# A nanobody against a helical face of a STAS domain

A phenylalanine ring juts from a helix of our target, a STAS domain-containing protein from Sphingomonadaceae. Around it lie nonpolar side chains, along with serines, a glutamine and a few charged residues. The binder is a 125-residue nanobody (VHH), whose variants we compare round by round with the best so far, the working design.

Target sequence: MTTIKLPARCDRAAAEALFPEFVAAMGSGATEVDGSAVTQIGQSVLQLLVSARRSGNGATITRSDALTKAAEMTGLTGELFDGDKA

Starting nanobody: DVQLVESGGGLVQPGGSLRLSCAASGFTSSLDAMGWFRQAPGKEREFIGAIEKVLHLAYYAISERGRFTISRDNSKNTLYLQMNSLRPEDTAVYYCAAMRLFNLLYMRPSVYDYWGQGTLVTVSS

The two are predicted to dock like this:
């Protein structure tokens, strides 16, 4: 089990920095993503999270208020959080 | 559905360069990523690199970094592989592959839905 902590500002640069960590985590079983610190999140990191939910053994994402709101505004709440396990 | 056709393979001397093309046809707007693999005789298919649609980023196997470049011409639905400083150990059949839904296990052949027939590259003096 691998845990990845999202930074407060999840912009495109953050997506590029996080990408190798997500790829490495996919080879080691279920991934836990700690999004509790997120205050801003852009489309690049949102799409990375969607990919993690769909890849390998999936991912479980802990949310912040900002992440929850972003998911609602983009219609991704179900994709990111439903089913406890995607 | 989707068809992938590789071209540009052939015989080249060590140290030479070669550009491979992969023409995609059919319902190509559904593809999230395309990539290149190669298979030398007696070996498993080896990931070279891929390019994905959302961030338009290219991802390479570490061993190929610096010699090979992947690019895509969206107006022609064509993926390219530029290979420089070729060595005899680069001799292989080179395959183009594509996937509908981007998968973070993109180095694994099993996540690709479509494959071309391959094009042979021989590096020899």
């Amino acid at each position: 089990m691998t845990t990845i902590k999202l930074p407060a500002r999840c912009d495109r640069a953050a997506a590029e920095a996080l990408f190798p960590e997500f790829v490495a985590a996919m080879g080691s079983g279920a991934t836990e993503v700690d999004g509790s610190a997120v205050t801003q999140i852009g489309q690049s990191v949102l799409q990375l999270l969607v990919s993690a939910r769909r890849s390998g053994n999936g991912a479980t994402i802990t949310r912040s208020d900002a992440l929850t709101k972003a998911a609602e505004m983009t219609g991704l709440t179900g994709e990111l959080f439903d089913g406890d396990k995607a | 559905d989707v068809q992938l056709v590789e071209s540009g393979g052939g015989l080249v001397q060590p140290g030479g360069s070669l550009r491979l093309s992969c023409a995609a046809s059919g319902f190509t707007s559904s593809l999230d990523a395309m990539g290149w693999f190669r298979q030398a005789p007696g070996k498993e298919r080896e990931f070279i690199g891929a390019i994905e649609k959302v961030l338009h980023l290219a991802y390479y196997a570490i061993s190929e970094r610096g010699r090979f470049t992947i690019s895509r011409d969206n107006s022609k639905n064509t993926l390219y592989l530029q290979m420089n400083s070729l060595r005899p150990e680069d001799t292989a059949v080179y395959y183009c592959a594509a996937m509908r839904l981007f998968n973070l296990l993109y180095m694994r052949p099993s996540v690709y839905d479509y494959w071309g027939q391959g094009t042979l590259v021989t590096v020899s003096s």

Every structure and outcome here comes from computation rather than measurement. Numbering runs sequentially along each chain and follows no antibody scheme.

That phenylalanine is target F19. At the start, the binder meets it with Y59 from CDR2 and with F102, L104 and Y106 from CDR3. All replacements are made in the binder.

## CDR3 along target F19, V23 and M26

Round 1 tests Y106K, whose predicted affinity trails that of the starting design. The tyrosine rests against target F19 and V23, whereas with lysine the complex cannot be modelled with confidence. A flexible, charged chain is probably a poor substitute for a ring on this nonpolar patch. Y106 stays.

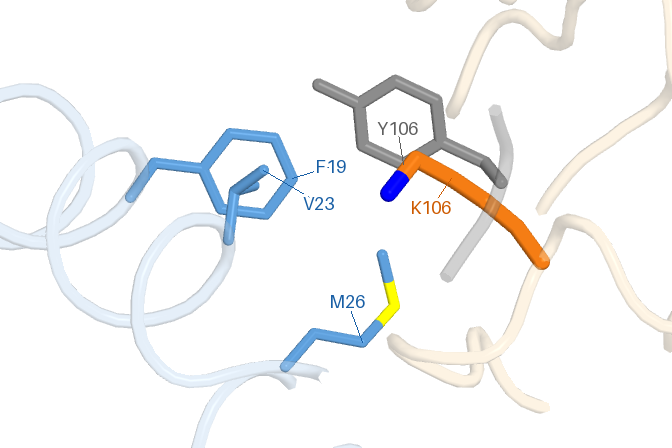
Y106K beside target F19, V23 and M26, with the old side chain in gray, the new one in orange and target residues in blue. In every panel, a dashed line is a polar contact in that particular model; only those that persist from model to model count as bonds in the text.

Round 2 tests L105F, which I read as a loss for predicted binding. The leucine leans on target M26, and the phenylalanine variant has no reliable placement. Both residues are hydrophobic, so size or shape may be what matters. We keep L105.

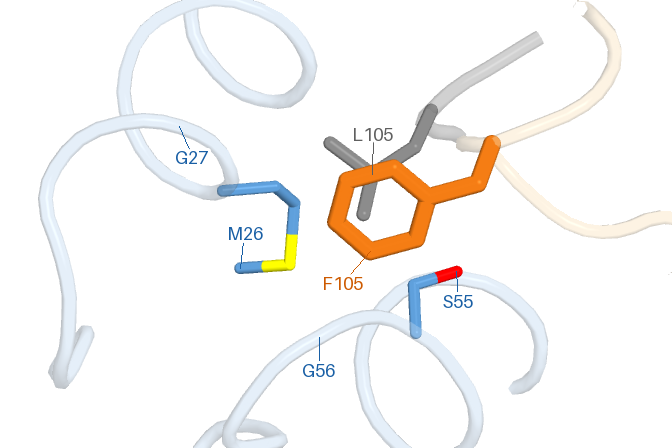
L105F with target M26, G27, S55 and G56.

## CDR2 facing target F19 and Q47

Round 3 brings E52I. All told, this variant is predicted to bind far more strongly. The glutamate makes no consistent contact, while isoleucine sits against target F19. Nearby, binder V54 gains a backbone hydrogen bond with target S44, and binder H56 meets target R12.

Burying a carboxylate beside a nonpolar ring costs it its water, so a hydrocarbon side chain plausibly lets the loop settle closer. E52I enters the working design.

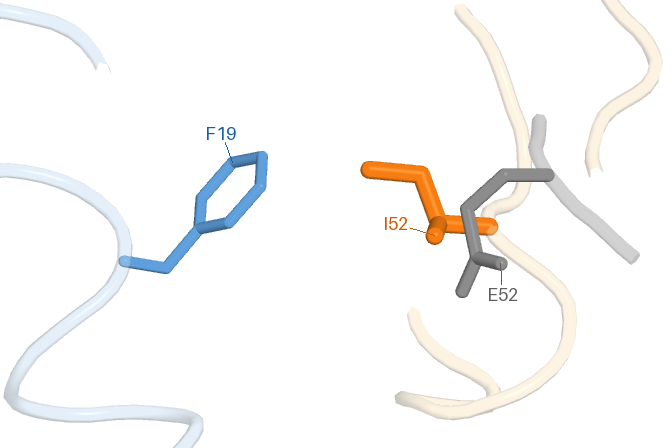
E52I next to target F19.

In round 4, should the binder carry V54N, its affinity is expected to fall. Asparagine preserves both the backbone hydrogen bond with target S44 and the contact with Q47, although binder L55 slips off target A15. The contacts at position 54 itself do not explain the result. Valine is retained.

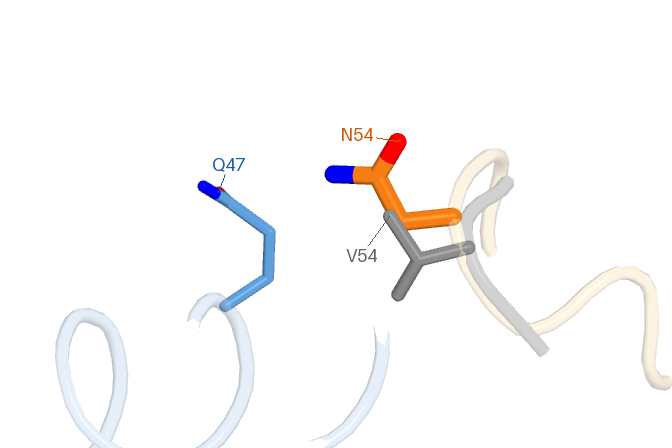
V54N next to target Q47.

## CDR3 between target F19 and S55

In round 5, F102T appears unfavorable to modelled binding. The phenylalanine lies against target F19 and S51, and threonine keeps only the backbone hydrogen bond with S51. That bond needs no particular side chain, so the missing ring contacts are the likely cost. F102 remains.

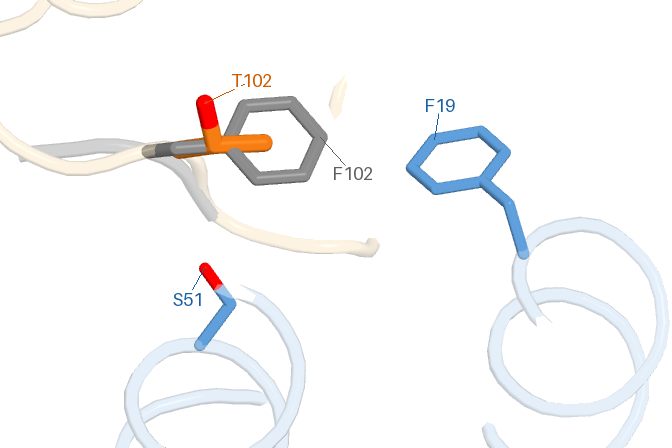
F102T with target F19 and S51.

Round 6 tests L104V, and its computed affinity falls far short of the working design's. The leucine nestles among target F19, F22, M26, S51, A52 and S55, with a backbone hydrogen bond to S55. Valine yields no trustworthy complex. Being shorter and branched near the backbone, it probably cannot fill this pocket between the helices, and leucine stays.

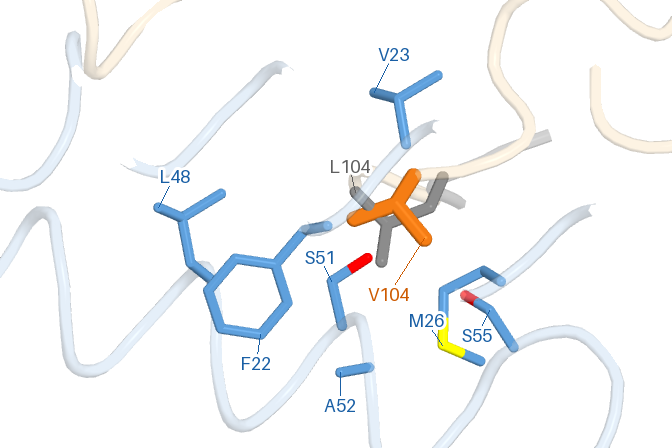
L104V among target F22, V23, M26, L48, S51, A52 and S55.

Round 7 tests L101W, to my eye a non-event for predicted binding. Either side chain rests on target R54, and the variant loses the contact between binder H56 and target R12. The larger ring finds no additional partner, and the working design keeps L101.

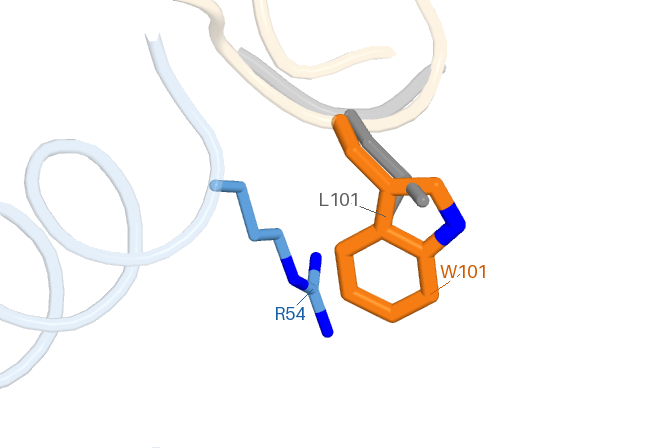
L101W beside target R54.

Round 8 brings F102I. Overall, the variant binds much more weakly in the prediction. Where phenylalanine touches target F19 and S51, isoleucine leaves no dependable structure to inspect. Taken with threonine, this suggests that the position needs the reach or flat face of a ring, and that hydrophobicity alone is insufficient. We keep F102.

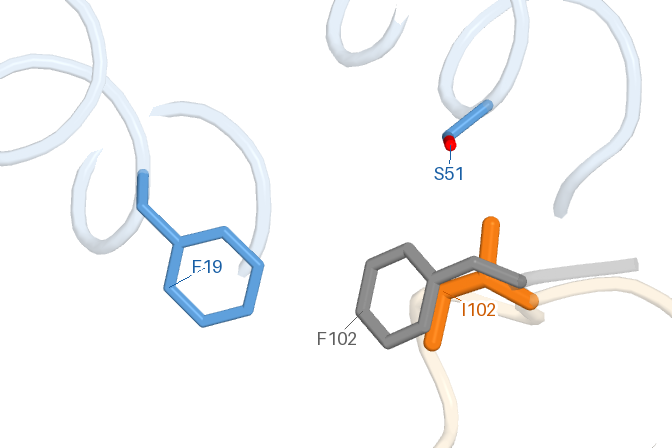
F102I with target F19 and S51.

If the binder carries N103S, as in round 9, its predicted affinity drops. Asparagine lies against target S55 and hydrogen-bonds to it. Serine only grazes S55, and binder L101 loses target R54. Serine is also polar, but seems too short to make the same bond, so N103 is kept.

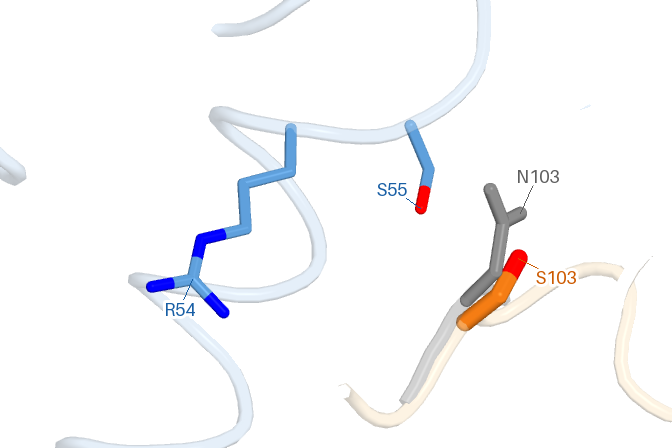
N103S near target R54 and S55.

## CDR2 across target R12, E16 and S44 to L48

Round 10 combines H56D and Y59V, and together they appear favorable to predicted binding. Aspartate keeps the histidine's contact with target R12 and adds a backbone hydrogen bond to it. Valine touches target F19 as the tyrosine does, and binder L57 joins it there. Meanwhile, binder V54 loses its bond with target S44, and binder L55 leaves target A15.

An acidic residue near arginine is chemically reasonable, but neither replacement is tested alone, so neither can take the credit. Both are carried forward.

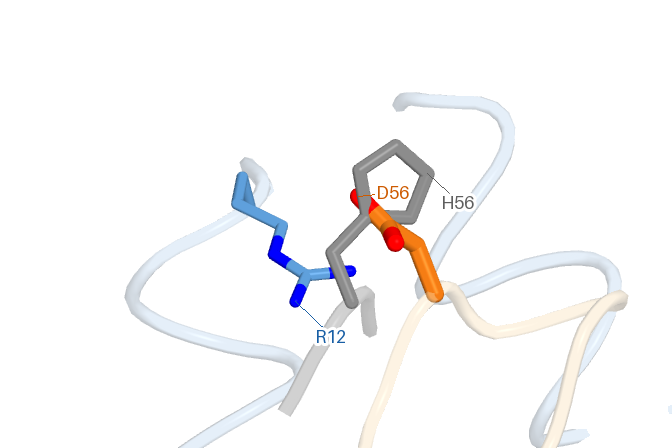
H56D beside target R12.

Round 11 tests V54F, whose predicted affinity exceeds that of the working design. Valine touches only target Q47, while phenylalanine spreads over S44, Q47 and L48 and restores the backbone hydrogen bond with S44. Binder L55 regains target A15, though binder L57 eases off target F19 and binder F102 off target S51. Broader coverage of the helix probably outweighs these losses, and F54 joins the working design.

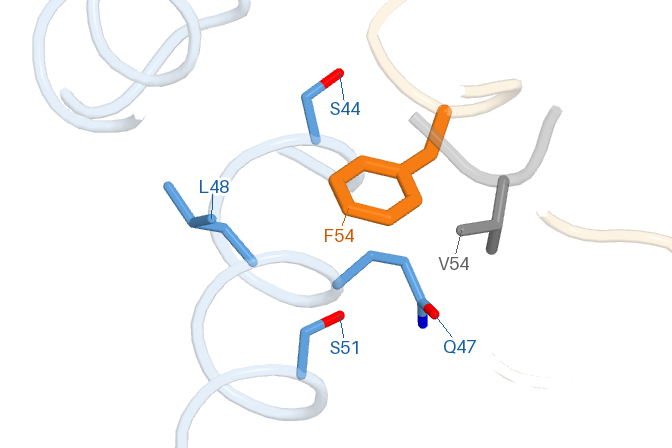
V54F with target S44, Q47, L48 and S51.

Round 12 tests F54S, and as I see it this is a loss for computed binding. Serine gives up target S44 and L48 and scarcely reaches Q47. Binder L55 shifts from target A15 to Q47 and L48, as though filling the vacancy, and binder L57 returns to target F19. In CDR3, F102 loses a backbone hydrogen bond with target R54, and L104 loses target F22. The ring may therefore help seat both loops, and it stays.

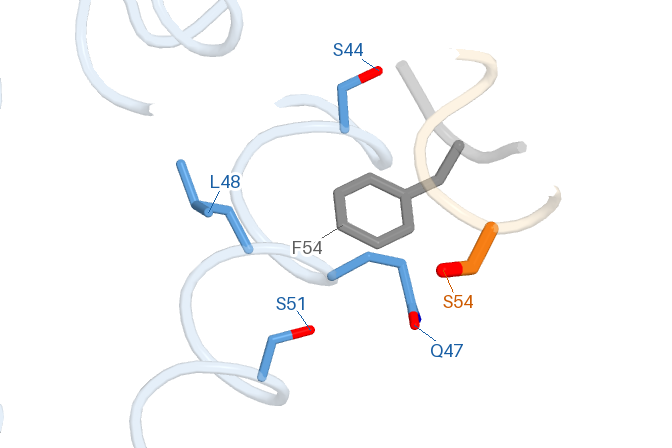
F54S with target S44, Q47, L48 and S51.

Round 13 brings L57K. On balance, the variant is predicted to bind about as well as the working design. Leucine merely brushes target F19, whereas lysine forms a salt bridge with target E16, which binder L55 now touches too. An exposed ion pair often does little more than repay the cost of displacing water, which may apply here. The replacement is not adopted.

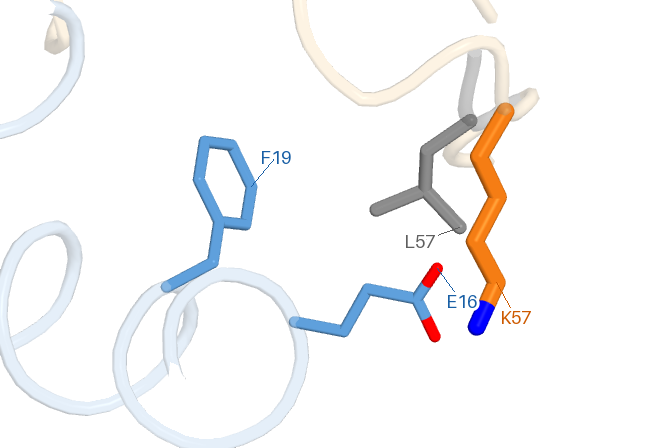
L57K near target E16 and F19.

## The pocket between the helices and its neighbors

Should the binder carry both N103Y and L104M, as in round 14, its affinity is expected to fall steeply. Tyrosine trades the asparagine's hydrogen bond and contact with target S55 for a contact with R54. Methionine keeps most of the leucine's partners, but exchanges target F19 for L48. Either change could be responsible, and neither is kept.

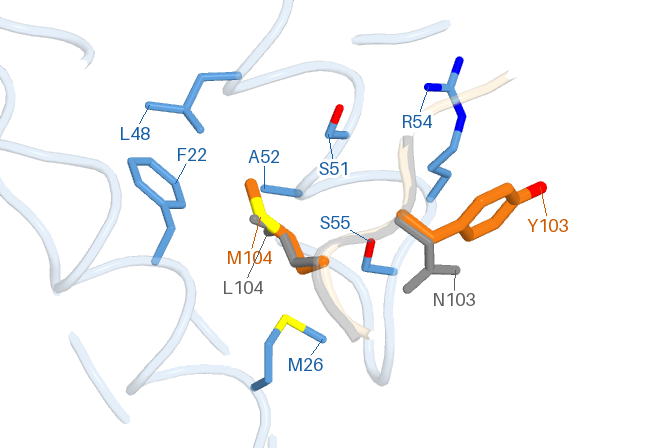
N103Y and L104M among target F22, M26, L48, S51, A52, R54 and S55.

In round 15, L104G looks strongly unfavorable to predicted binding. Glycine removes the side chain that bridges target F19, F22 and M26 on one side and S51, A52 and S55 on the other, and no convincing complex emerges. As with valine, an underfilled pocket is the likely cause, perhaps compounded by a floppier loop. L104 stays.

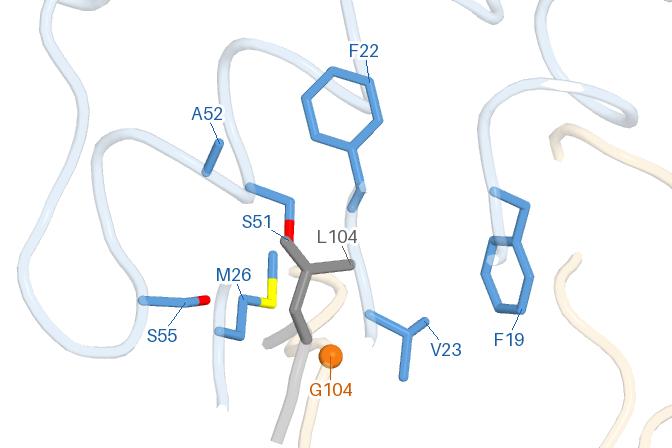
L104G among target F19, F22, V23, M26, S51, A52 and S55.

Round 16 pairs L55Y with L104E, and the modelled affinity lags far behind the working design's. Binder L55 normally touches target A15 and F19 and makes a backbone hydrogen bond with R12, while binder L104 fills the pocket. The variant's placement is too uncertain to assign contacts. A charge in that largely nonpolar pocket is a natural suspect, but the tyrosine may contribute too. Both leucines remain.

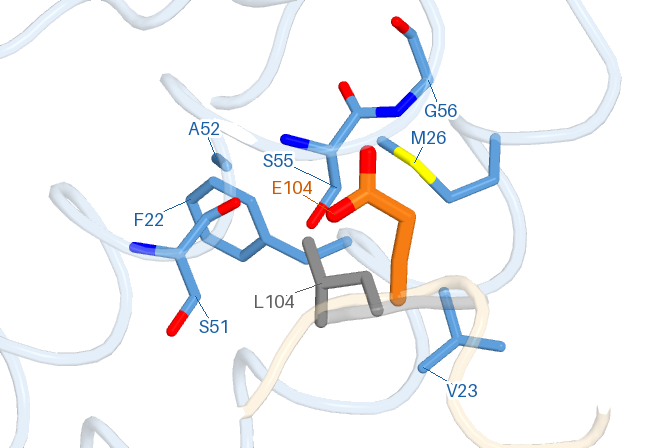
L104E, with the variant laid onto the earlier design's pose, among target F22, V23, M26, S51, A52, S55 and G56.

## Both loops on the helix surfaces

Round 17 tests L55F, which I count as a loss for predicted binding. Phenylalanine keeps target F19 but leaves R12 and A15 for S44 and L48. Binder F54 then loses its bond with S44 and its contact with L48, while target F19 gains binder L57 and loses binder L104. The adjacent rings seem to compete for one surface, and we keep L55.

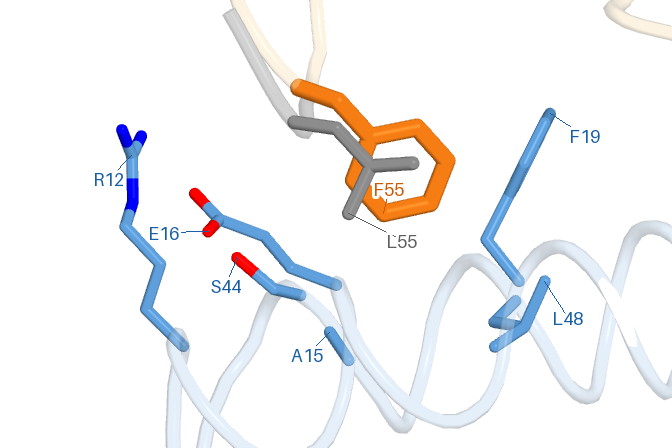
L55F with target R12, A15, E16, F19, S44 and L48.

Round 18 brings Y106R. All told, this variant is computed to bind far more weakly. Arginine still reaches target V23 but lacks the tyrosine's contact with F19, and binder F102 loses its backbone hydrogen bond with target R54. As with lysine, a long cationic chain apparently cannot stand in for the ring. Y106 is retained.

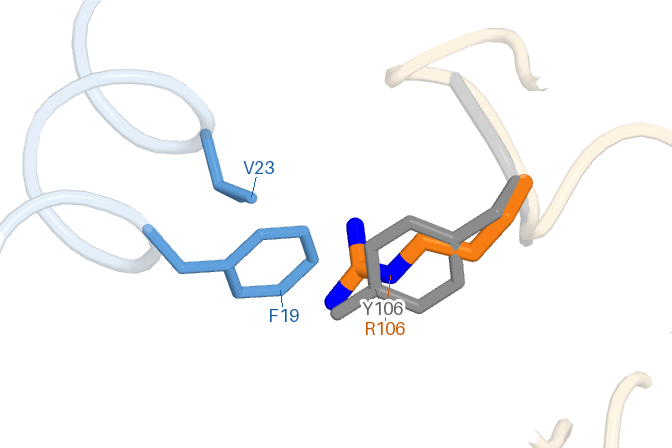
Y106R beside target F19 and V23.

With F54K in round 19, predicted affinity drops sharply. Lysine touches target Q47 and hydrogen-bonds to it, but abandons S44 and L48 and brings its positive charge close to target R54. Binder L55 and L57 rearrange as they do with serine at this position. Lost packing and charge repulsion probably outweigh the new bond, so the binder keeps F54.

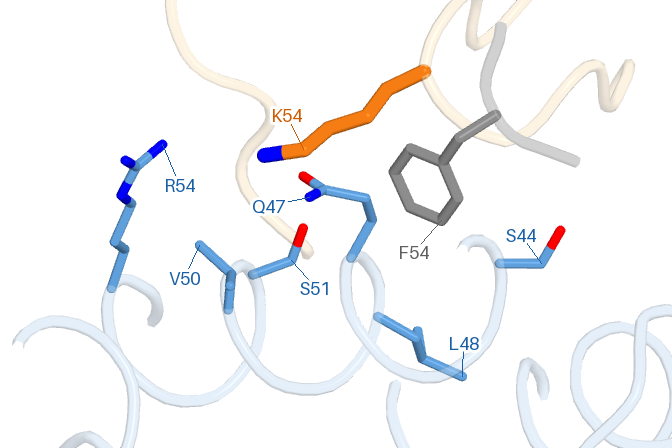
F54K with target S44, Q47, L48, V50, S51 and R54.

## The interface as a whole

The best design of the series is the one from round 11, carrying E52I, V54F, H56D and Y59V. Its interface is modelled with confidence, and its predicted binding is far better than that of the start.

Final nanobody: DVQLVESGGGLVQPGGSLRLSCAASGFTSSLDAMGWFRQAPGKEREFIGAIIKFLDLAVYAISERGRFTISRDNSKNTLYLQMNSLRPEDTAVYYCAAMRLFNLLYMRPSVYDYWGQGTLVTVSS

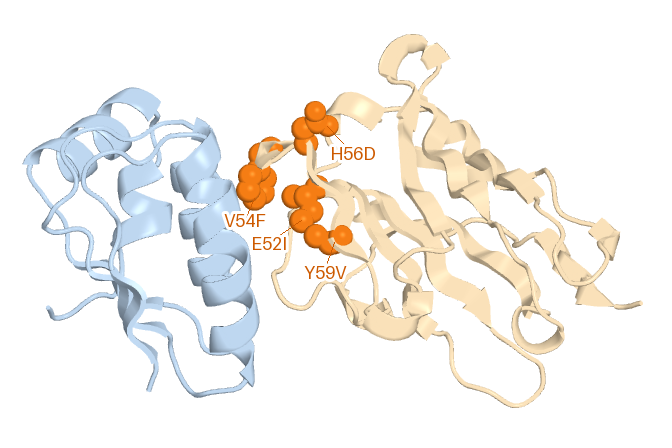
The whole final complex, with the target in pale blue, the binder in pale orange and the side chains that differ from the start as orange spheres.

The predictions favor a nonpolar collar around target F19, built here from binder I52, L55, V59, F102, L104 and Y106. In CDR3, they favor leucine at 104 for the pocket, aromatic rings at 102 and 106, leucine at 105 against target M26, and asparagine at 103 to hydrogen-bond with target S55.

In CDR2, they favor isoleucine over glutamate at 52, phenylalanine at 54 across target S44, Q47 and L48, and leucine beside it at 55. Binder D56 and V59 are supported only as a pair. Positions 57 and 101 look more tolerant, accepting lysine and tryptophan respectively with little predicted change.

The predictions argue against charged side chains at binder positions 52, 54 and 106, smaller ones at 54, 102, 103 and 104, and phenylalanine in place of leucine at 55 or 105. What they favor on this face is hydrophobic side chains matched in size and shape to each spot, with polar groups kept to the rim.